The target is an SOS response associated peptidase (SRAP) from Nitrosomonas, or possibly one domain of it, and the binder is a nanobody.

Target sequence: MCGGIEYQDQKIYFPQPGASLPVRLRDGNVTWVTWGRRKDEAIGKFPNGGWARLSSIKSGKWKPWHPRPVLIVANRFMEKDQNNESHWIPLDTSMVIQGLLAERDNELRVYVVTIATPLEYAWIHDRWPRLVRDPNPNFCSGSNNCNYSQISNKRS

Starting nanobody: QVQLQESGGGLVQAGGSLRLSCAASGTTFIPDVMGWYRQAPGKERELVAGIHKGGKTNYADSVKSRFTISRDNAKNTVYLQMNSLKPEDTAVYYCAALLLVGGMTDYWGQGTQVTVSS

Predicted complex (target, then binder):
């Protein structure tokens, strides 16, 4: 499973307590959202873990959490192989990670959407983050203070 | 033309074993990666196991310890030994190979049915 990302030379390791991910909203602003639900959190308001299988999303299993697609901005992501060795995979500048925003009781959590690993990397791990085209790749990537002048309102 | 041919599928009782084989023909190059994927009715294709030409392997959690992937580079053949089979393993199993000749090209077999009855 995707175990971390790199954003603006900052590495974020998902096992760290309170890990948050940079989520880009439709207005182009980056908002930091708590990654998933950790095992040591006491209440089962959210699914355990930090990953959402695309097949589970398509089958409607996430409906109780009012799921919304979001973009997770990253330069690279990390997967560990069967020997616990880390592999940092760069994203093309036109690509971002597909996220799923989940909501319950006025709380928001972000999950990394996963797919079956492409054959090129099948020897590393069996699940892979879903990479999607960034509709606005020149939008002020990585700056919290960047005011985007235009973003499509009808993004899907 | 590179062709992948799976064999060894069939019907087996739960707890039984099968060995899948997949031979790559039509090339003299050793595939960089070979793997097995599966697709059950109404589900998306999932990775079962992958193996690099250097021998590193990876398995889906659902098959770890029960399945073993191996390859014979001299024969351009990949194997999947499937032990302790469960009804949940029922699917069409697809062999895949990645070759780097002239760029990266994925080749896929036609699939072989594995059916595990309870």
């Amino acid at each position: 499973m995707c175990g971390g990302i790199e954003y603006q030379d900052q590495k974020i390791y998902f096992p760290q307590p309170g890990a948050s991910l940079p989520v880009r909203l439709r207005d182009g602003n980056v908002t930091w959202v708590t990654w998933g639900r950790r095992k040591d959190e006491a209440i089962g308001k959210f699914p355990n873990g930090g990953w959402a299988r695309l097949s589970s999303i398509k089958s409607g299993k996430w409906k109780p959490w009012h799921p919304r697609p979001v973009l997770i901005v990253a330069n690279r992501f990390m997967e560990k192989d069967q020997n616990n060795e880390s592999h940092w995979i760069p994203l093309d500048t036109s690509m971002v990670i597909q996220g799923l925003l989940a909501e319950r009781d006025n709380e928001l959590r972000v999950y990394v959407v996963t797919i079956a690993t492409p054959l090129e990397y099948a020897w590393i791990h069996d699940r892979w983050p879903r990479l999607v085209r960034d509709p606005n790749p020149n939008f002020c990537s990585g700056s919290n203070n960047c005011n985007y002048s235009q973003i499509s309102n009808k993004r899907s | 033309q590179v062709q992948l041919q799976e064999s060894g599928g069939g019907l087996v009782q739960a707890g039984g074993s099968l060995r899948l084989s997949c031979a790559a023909s039509g090339t003299t190059f050793i595939p960089d990666v070979m793997g097995w994927y599966r697709q059950a009715p109404g589900k998306e294709r999932e990775l079962v196991a992958g193996i690099h030409k250097g021998g590193k392997t990876n398995y889906a959690d659902s098959v770890k310890s029960r399945f073993t992937i191996s390859r014979d580079n001299a024969k351009n053949t990949v194997y999947l030994q499937m032990n302790s089979l469960k009804p949940e393993d029922t699917a069409v199993y697809y062999c895949a190979a990645l070759l780097l000749v002239g760029g990266m090209t994925d080749y896929w077999g036609q699939g072989t049915q594995v059916t595990v009855s309870s």

The site centres on the target's loop and short helix from Thr117 to Asp126, where Leu119 and Trp123 offer hydrophobic surface. Asp81, Gln82 and Glu85 form a polar patch nearby. Every structure and every shift in binding here comes from computation, not experiment. Numbering runs sequentially along each chain, without an antibody scheme. Substituted residues always belong to the nanobody, and the partners they touch belong to the target.

Q: The first mutant has arginine in place of Lys56 and alanine in place of Thr57, in CDR2. Lys56 pairs with the target's Glu85 and rests on Trp123, while Thr57 grazes Gln82 and Trp123. Only improvements are kept, so does this qualify?

A: It doesn't; predicted binding is flat. Arg56 keeps lysine's contacts and adds a salt bridge to Asp81, with no net gain for the pair.

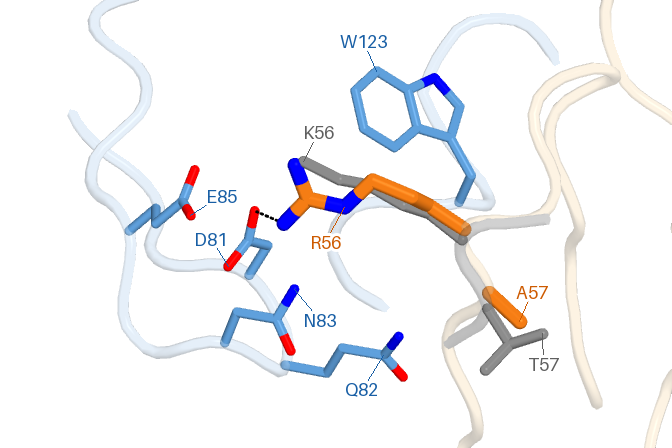
Arg56 and Ala57 near Asp81, Gln82, Glu85 and Trp123, with old side chains gray, new ones orange and target residues blue. Each close-up shows one of several predicted models, with close polar atoms joined by dashes; a bond that most other predictions lack is treated as absent in the text.

Q: What's the verdict on serine in place of Gly50 and tryptophan in place of Tyr59? In CDR2, Gly50 brushes the target's Ala122 and Trp123, and Tyr59 brushes Gln82 and Asp126.

A: Unfavourable, with far weaker predicted binding. No reliable complex emerges. Both residues grow, so crowding is plausible.

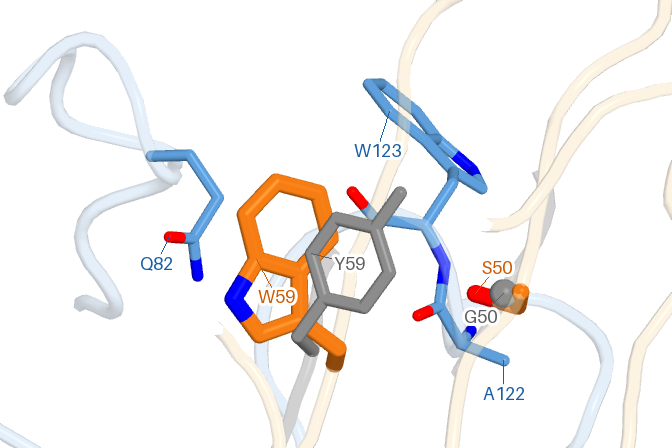
Ser50 and Trp59, overlaid on the earlier pose, near Gln82, Ala122 and Trp123.

Q: Gly35 in CDR1 skims the target's Leu119, and His52 in CDR2 lies against Trp123. Do leucine in place of Gly35 and threonine in place of His52 make a weaker binder?

A: Yes, a far weaker one is predicted, with no trustworthy placement. Leucine may not fit, or threonine may cover the tryptophan less well than a ring does.

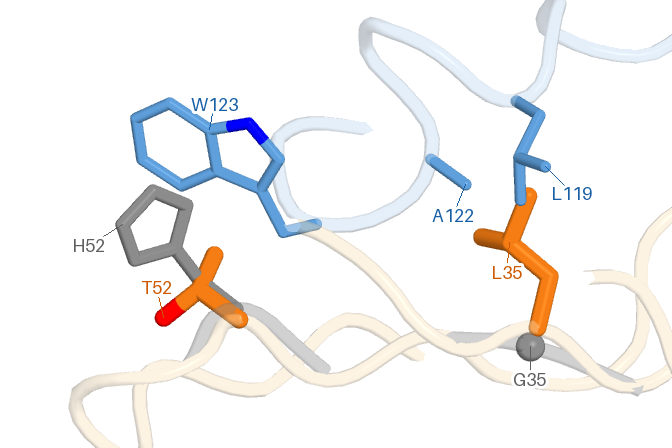
Leu35 and Thr52, overlaid on the earlier pose, near Leu119, Ala122 and Trp123.

Q: Asn58 in CDR2 hydrogen-bonds to the target's Gln82 and the backbone of Ala122 and His125, and touches Trp123 and Ile124. Met104 in CDR3 leans on Glu120. Do valine in place of Asn58 and lysine in place of Met104 compromise binding?

A: No, they are a predicted improvement, and this becomes the running best. Val58 gives up the hydrogen bonds but stays against Trp123, Ile124 and His125. Lys104 forms a salt bridge with Glu120, and the nanobody's Lys56 gains one with Asp81. Charge pairing, nonpolar packing or both may help.

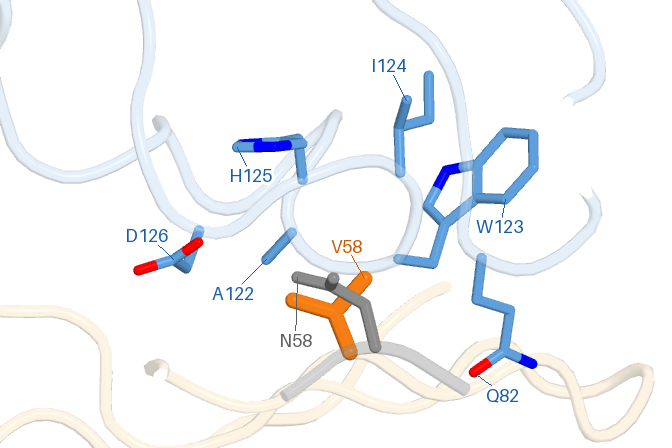
Valine in place of Asn58, beside Gln82 and Ala122 through Asp126.

Q: How would you describe the impact of arginine in place of Lys56 and glutamate in place of Asp106? Lys56 now bridges to the target's Asp81 and Glu85 over Trp123, and Asp106 in CDR3 touches Leu119.

A: Strongly negative, by prediction. Glu106 still meets Leu119 and Arg56 still meets Trp123, but the salt bridges at 56 vanish. That may be the cost, although arginine formed them in the first mutant.

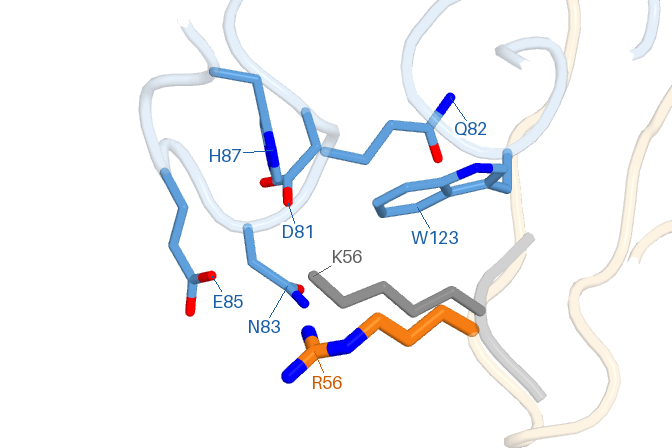
Arginine in place of Lys56, near Asp81, Gln82, Glu85 and Trp123.

Q: Met34 in CDR1 scarcely reaches the target's Leu119, while Lys104 pairs with Glu120. Do arginine in place of Met34 and glutamate in place of Lys104 weaken or strengthen the grip?

A: They greatly weaken the predicted grip, leaving no dependable pose. Glu104 would face a like charge, and Arg34 puts a charge where a nanobody's side chain usually points into its core.

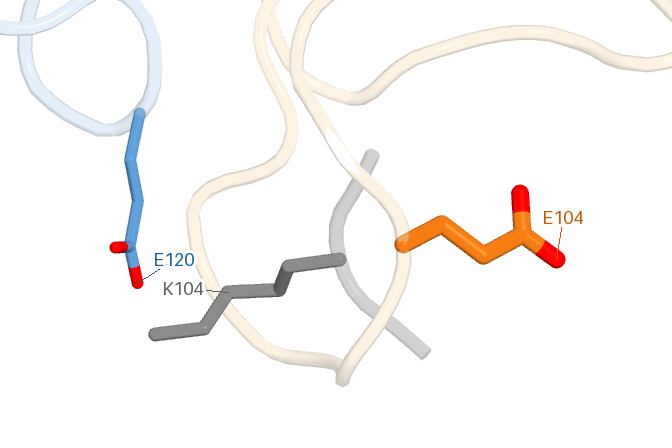
Glutamate in place of Lys104, overlaid on the earlier pose, beside Glu120.

Q: In CDR3, Leu98 sits against the target's Leu119 and Glu120, and Asp106 against Leu119. Do phenylalanine in place of Leu98 and glycine in place of Asp106 qualify as an improvement?

A: They don't; predicted binding drops sharply, and the docking is uncertain. The ring may be too bulky, or glycine may loosen the loop.

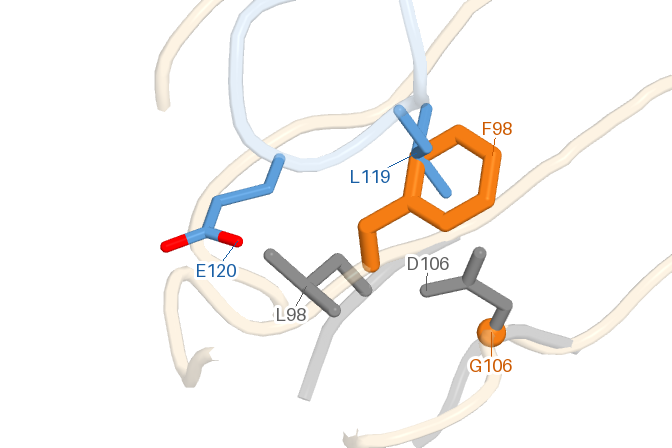
Phe98 and Gly106, overlaid on the earlier pose, near Leu119 and Glu120.

Q: What's the verdict on aspartate in place of Gly50 and leucine in place of Val58? Gly50 just reaches the target's Ala122, and Val58 contacts Trp123, Ile124 and His125.

A: Unfavourable, with far weaker predicted binding and no credible complex. Aspartate may bury a charge in a tight space, and leucine's extra length could add strain.

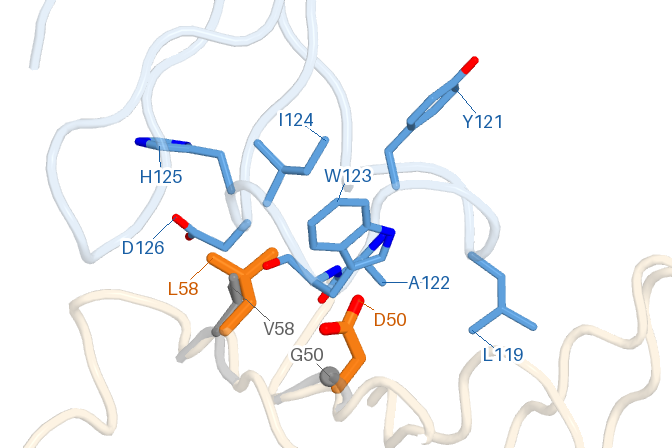
Asp50 and Leu58, overlaid on the earlier pose, near Leu119 and Tyr121 through Asp126.

Q: Gly50 lies at the edge of the target's Ala122, and Ala97 in CDR3 grazes Leu119. Do serine in place of Gly50 and glycine in place of Ala97 make a weaker binder?

A: Yes, a weaker one is predicted. Ser50 touches Ala122 and hydrogen-bonds to its backbone, while Gly97 still grazes Leu119. However, the nanobody's Val33 and Lys56 leave Trp123, and Lys56 loses Glu85. Even a small side chain at 50 may nudge the helix away, though Gly97 could contribute.

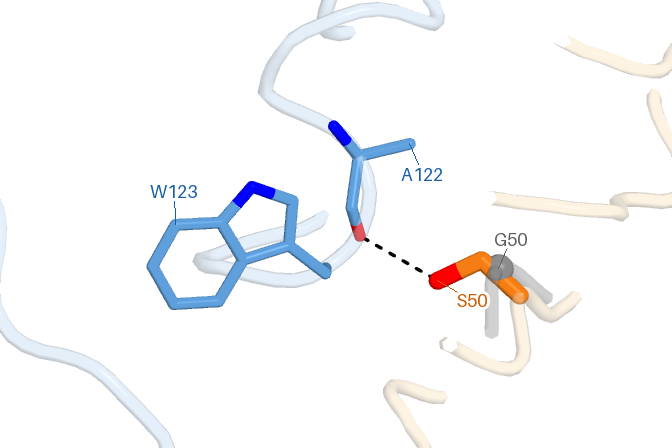
Serine in place of Gly50, beside Ala122 and Trp123.

Q: Lys56 engages the target's Asp81, Glu85 and Trp123, and Val58 covers Trp123 through His125. Do arginine in place of Lys56 and glycine in place of Val58 compromise binding?

A: Yes, they compromise predicted binding. Arg56 keeps lysine's partners, while Gly58 trades its packing for a backbone hydrogen bond with Trp123. The missing side chain is the likelier cause.

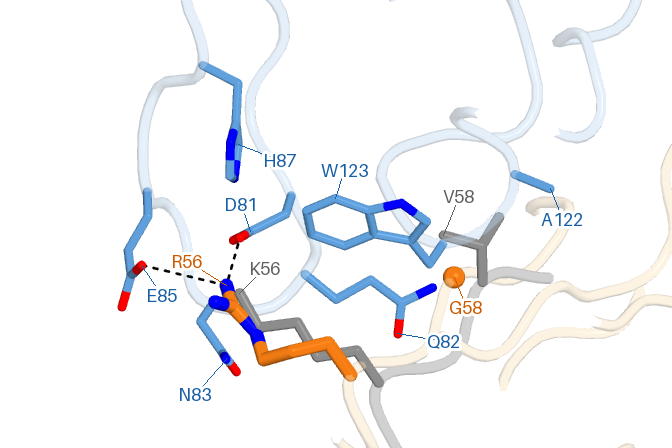
Arg56 and Gly58 near Asp81, Glu85, Ala122 and Trp123.

Q: How would you describe the impact of alanine in place of Gly35 and arginine in place of Gly50? These glycines lightly touch the target's Leu119 and Ala122, respectively.

A: Strongly negative, most likely, since the prediction finds no convincing pose. Both add atoms where space seems scarce, arginine especially.

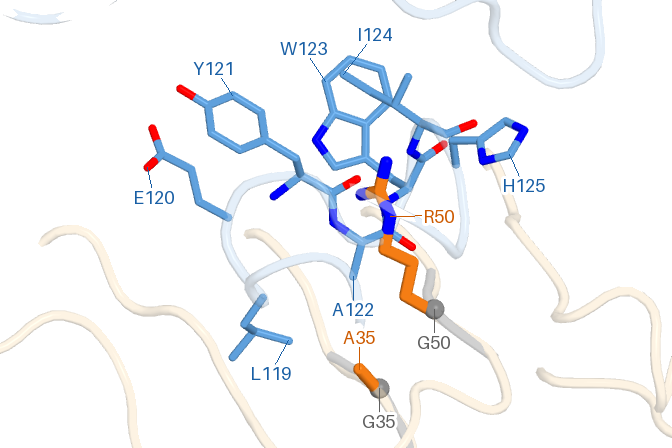
Ala35 and Arg50, overlaid on the earlier pose, near Leu119 through His125.

Q: Gly50 and its neighbour Ile51 make only glancing contact with the target's Ala122. Do proline in place of Gly50 and leucine in place of Ile51 weaken or strengthen the grip?

A: They are predicted to weaken it severely, and the placement is unreliable. Proline adds bulk and removes a backbone hydrogen-bond donor, which could distort the strand.

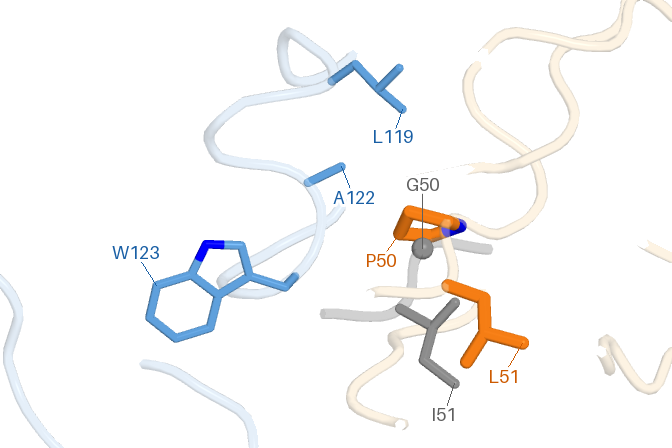
Pro50 and Leu51 near Leu119, Ala122 and Trp123.

Q: Leu98 and Asp106 both meet the target's Leu119, and Leu98 also meets Glu120. Do isoleucine in place of Leu98 and methionine in place of Asp106 qualify for keeping?

A: They don't; predicted binding falls steeply, with no settled pose. Leucine's exact shape may matter, or the acid at 106, or both.

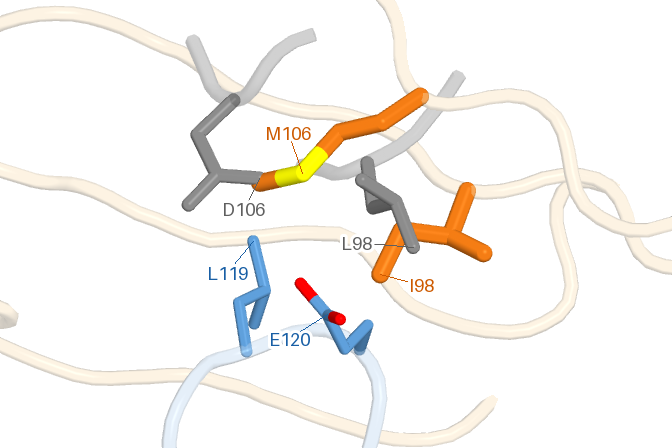
Ile98 and Met106 near Leu119 and Glu120.

Q: What's the verdict on threonine in place of Val33 and asparagine in place of Val58? Val33 in CDR1 spans the target's Leu119 and Trp123, and Val58 rests on Trp123 through His125.

A: Neutral, with predicted binding about unchanged, so the running best stays. Thr33, shaped like valine, keeps its contacts. Asn58 keeps its packing and hydrogen-bonds to Ala122's backbone, while the nanobody's Lys56 loses Asp81. This hints that Lys104 mattered more than Val58 in the earlier gain, without proving it.

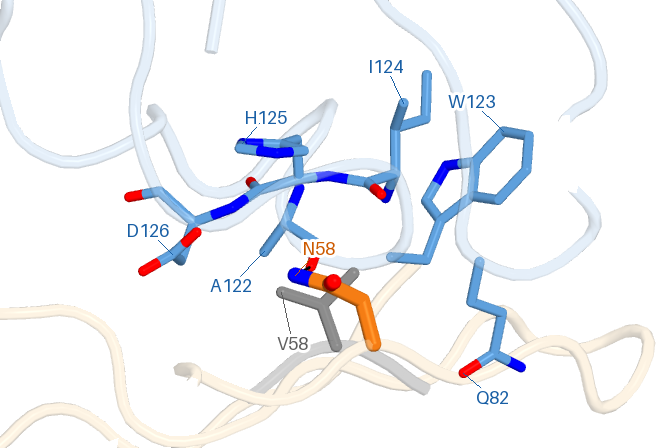
Asparagine in place of Val58, beside Gln82 and Ala122 through Asp126.

Q: Tyr59 grazes the target's Asp126, and Asp106 touches Leu119. Do isoleucine in place of Tyr59 and glutamate in place of Asp106 make a weaker binder?

A: Not weaker; the prediction is stronger, and this becomes the running best. Ile59's backbone hydrogen-bonds to Gln82, and Glu106 stays against Leu119. Glu106 also appeared in a much poorer mutant, so its own effect is unclear. Perhaps the smaller residue at 59 lets CDR2 settle closer.

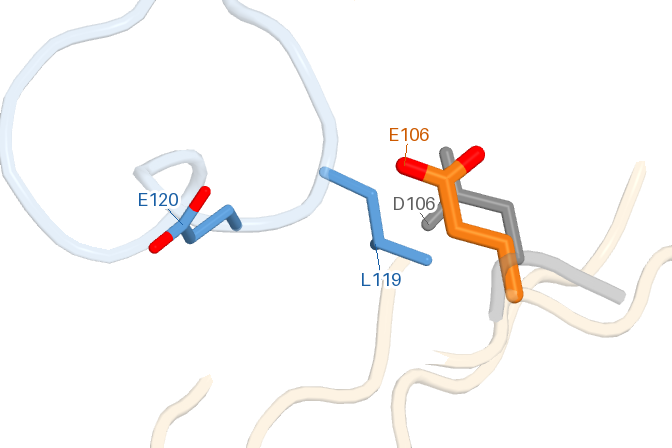
Glutamate in place of Asp106, near Leu119 and Glu120.

The best design overall carries Val58, Ile59, Lys104 and Glu106. It is predicted to bind far better than the start, with moderate confidence in the modelled interface.

Final nanobody: QVQLQESGGGLVQAGGSLRLSCAASGTTFIPDVMGWYRQAPGKERELVAGIHKGGKTVIADSVKSRFTISRDNAKNTVYLQMNSLKPEDTAVYYCAALLLVGGKTEYWGQGTQVTVSS

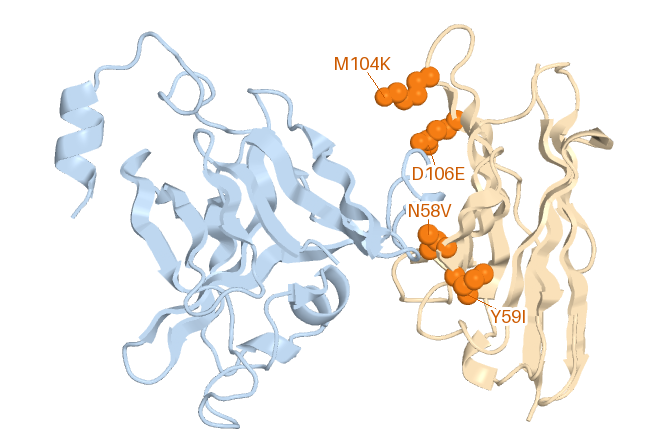
The whole final complex, with the target pale blue, the binder pale orange and side chains that differ from the start as orange spheres.

The predictions favour a close fit around the target's Leu119 and Trp123. The nanobody's Val33, Tyr37, Ala96, Leu98 and Glu106 surround Leu119, with Tyr37 also hydrogen-bonding to the target's backbone. Val33, His52, Lys56 and Val58 cover Trp123. Compact side chains suit positions 33 and 58, where threonine and asparagine are tolerated together, and the best design has isoleucine at 59 and an acid at 106.

They also favour positive charges facing the target's acids: Lys56 toward Asp81 and Glu85, and Lys104 toward Glu120. In the framework, Glu44 pairs with the target's Lys58, and Leu47 rests on Ala122 and Asp126.

Above all, the predictions argue against replacing the nanobody's Gly50. They also discourage side chains at 35, replacing Leu98, glycine at 58, an acid at 104, and arginine at 56, which never comes with a gain. Because every substitution is tested with a partner, these cautions remain inferences.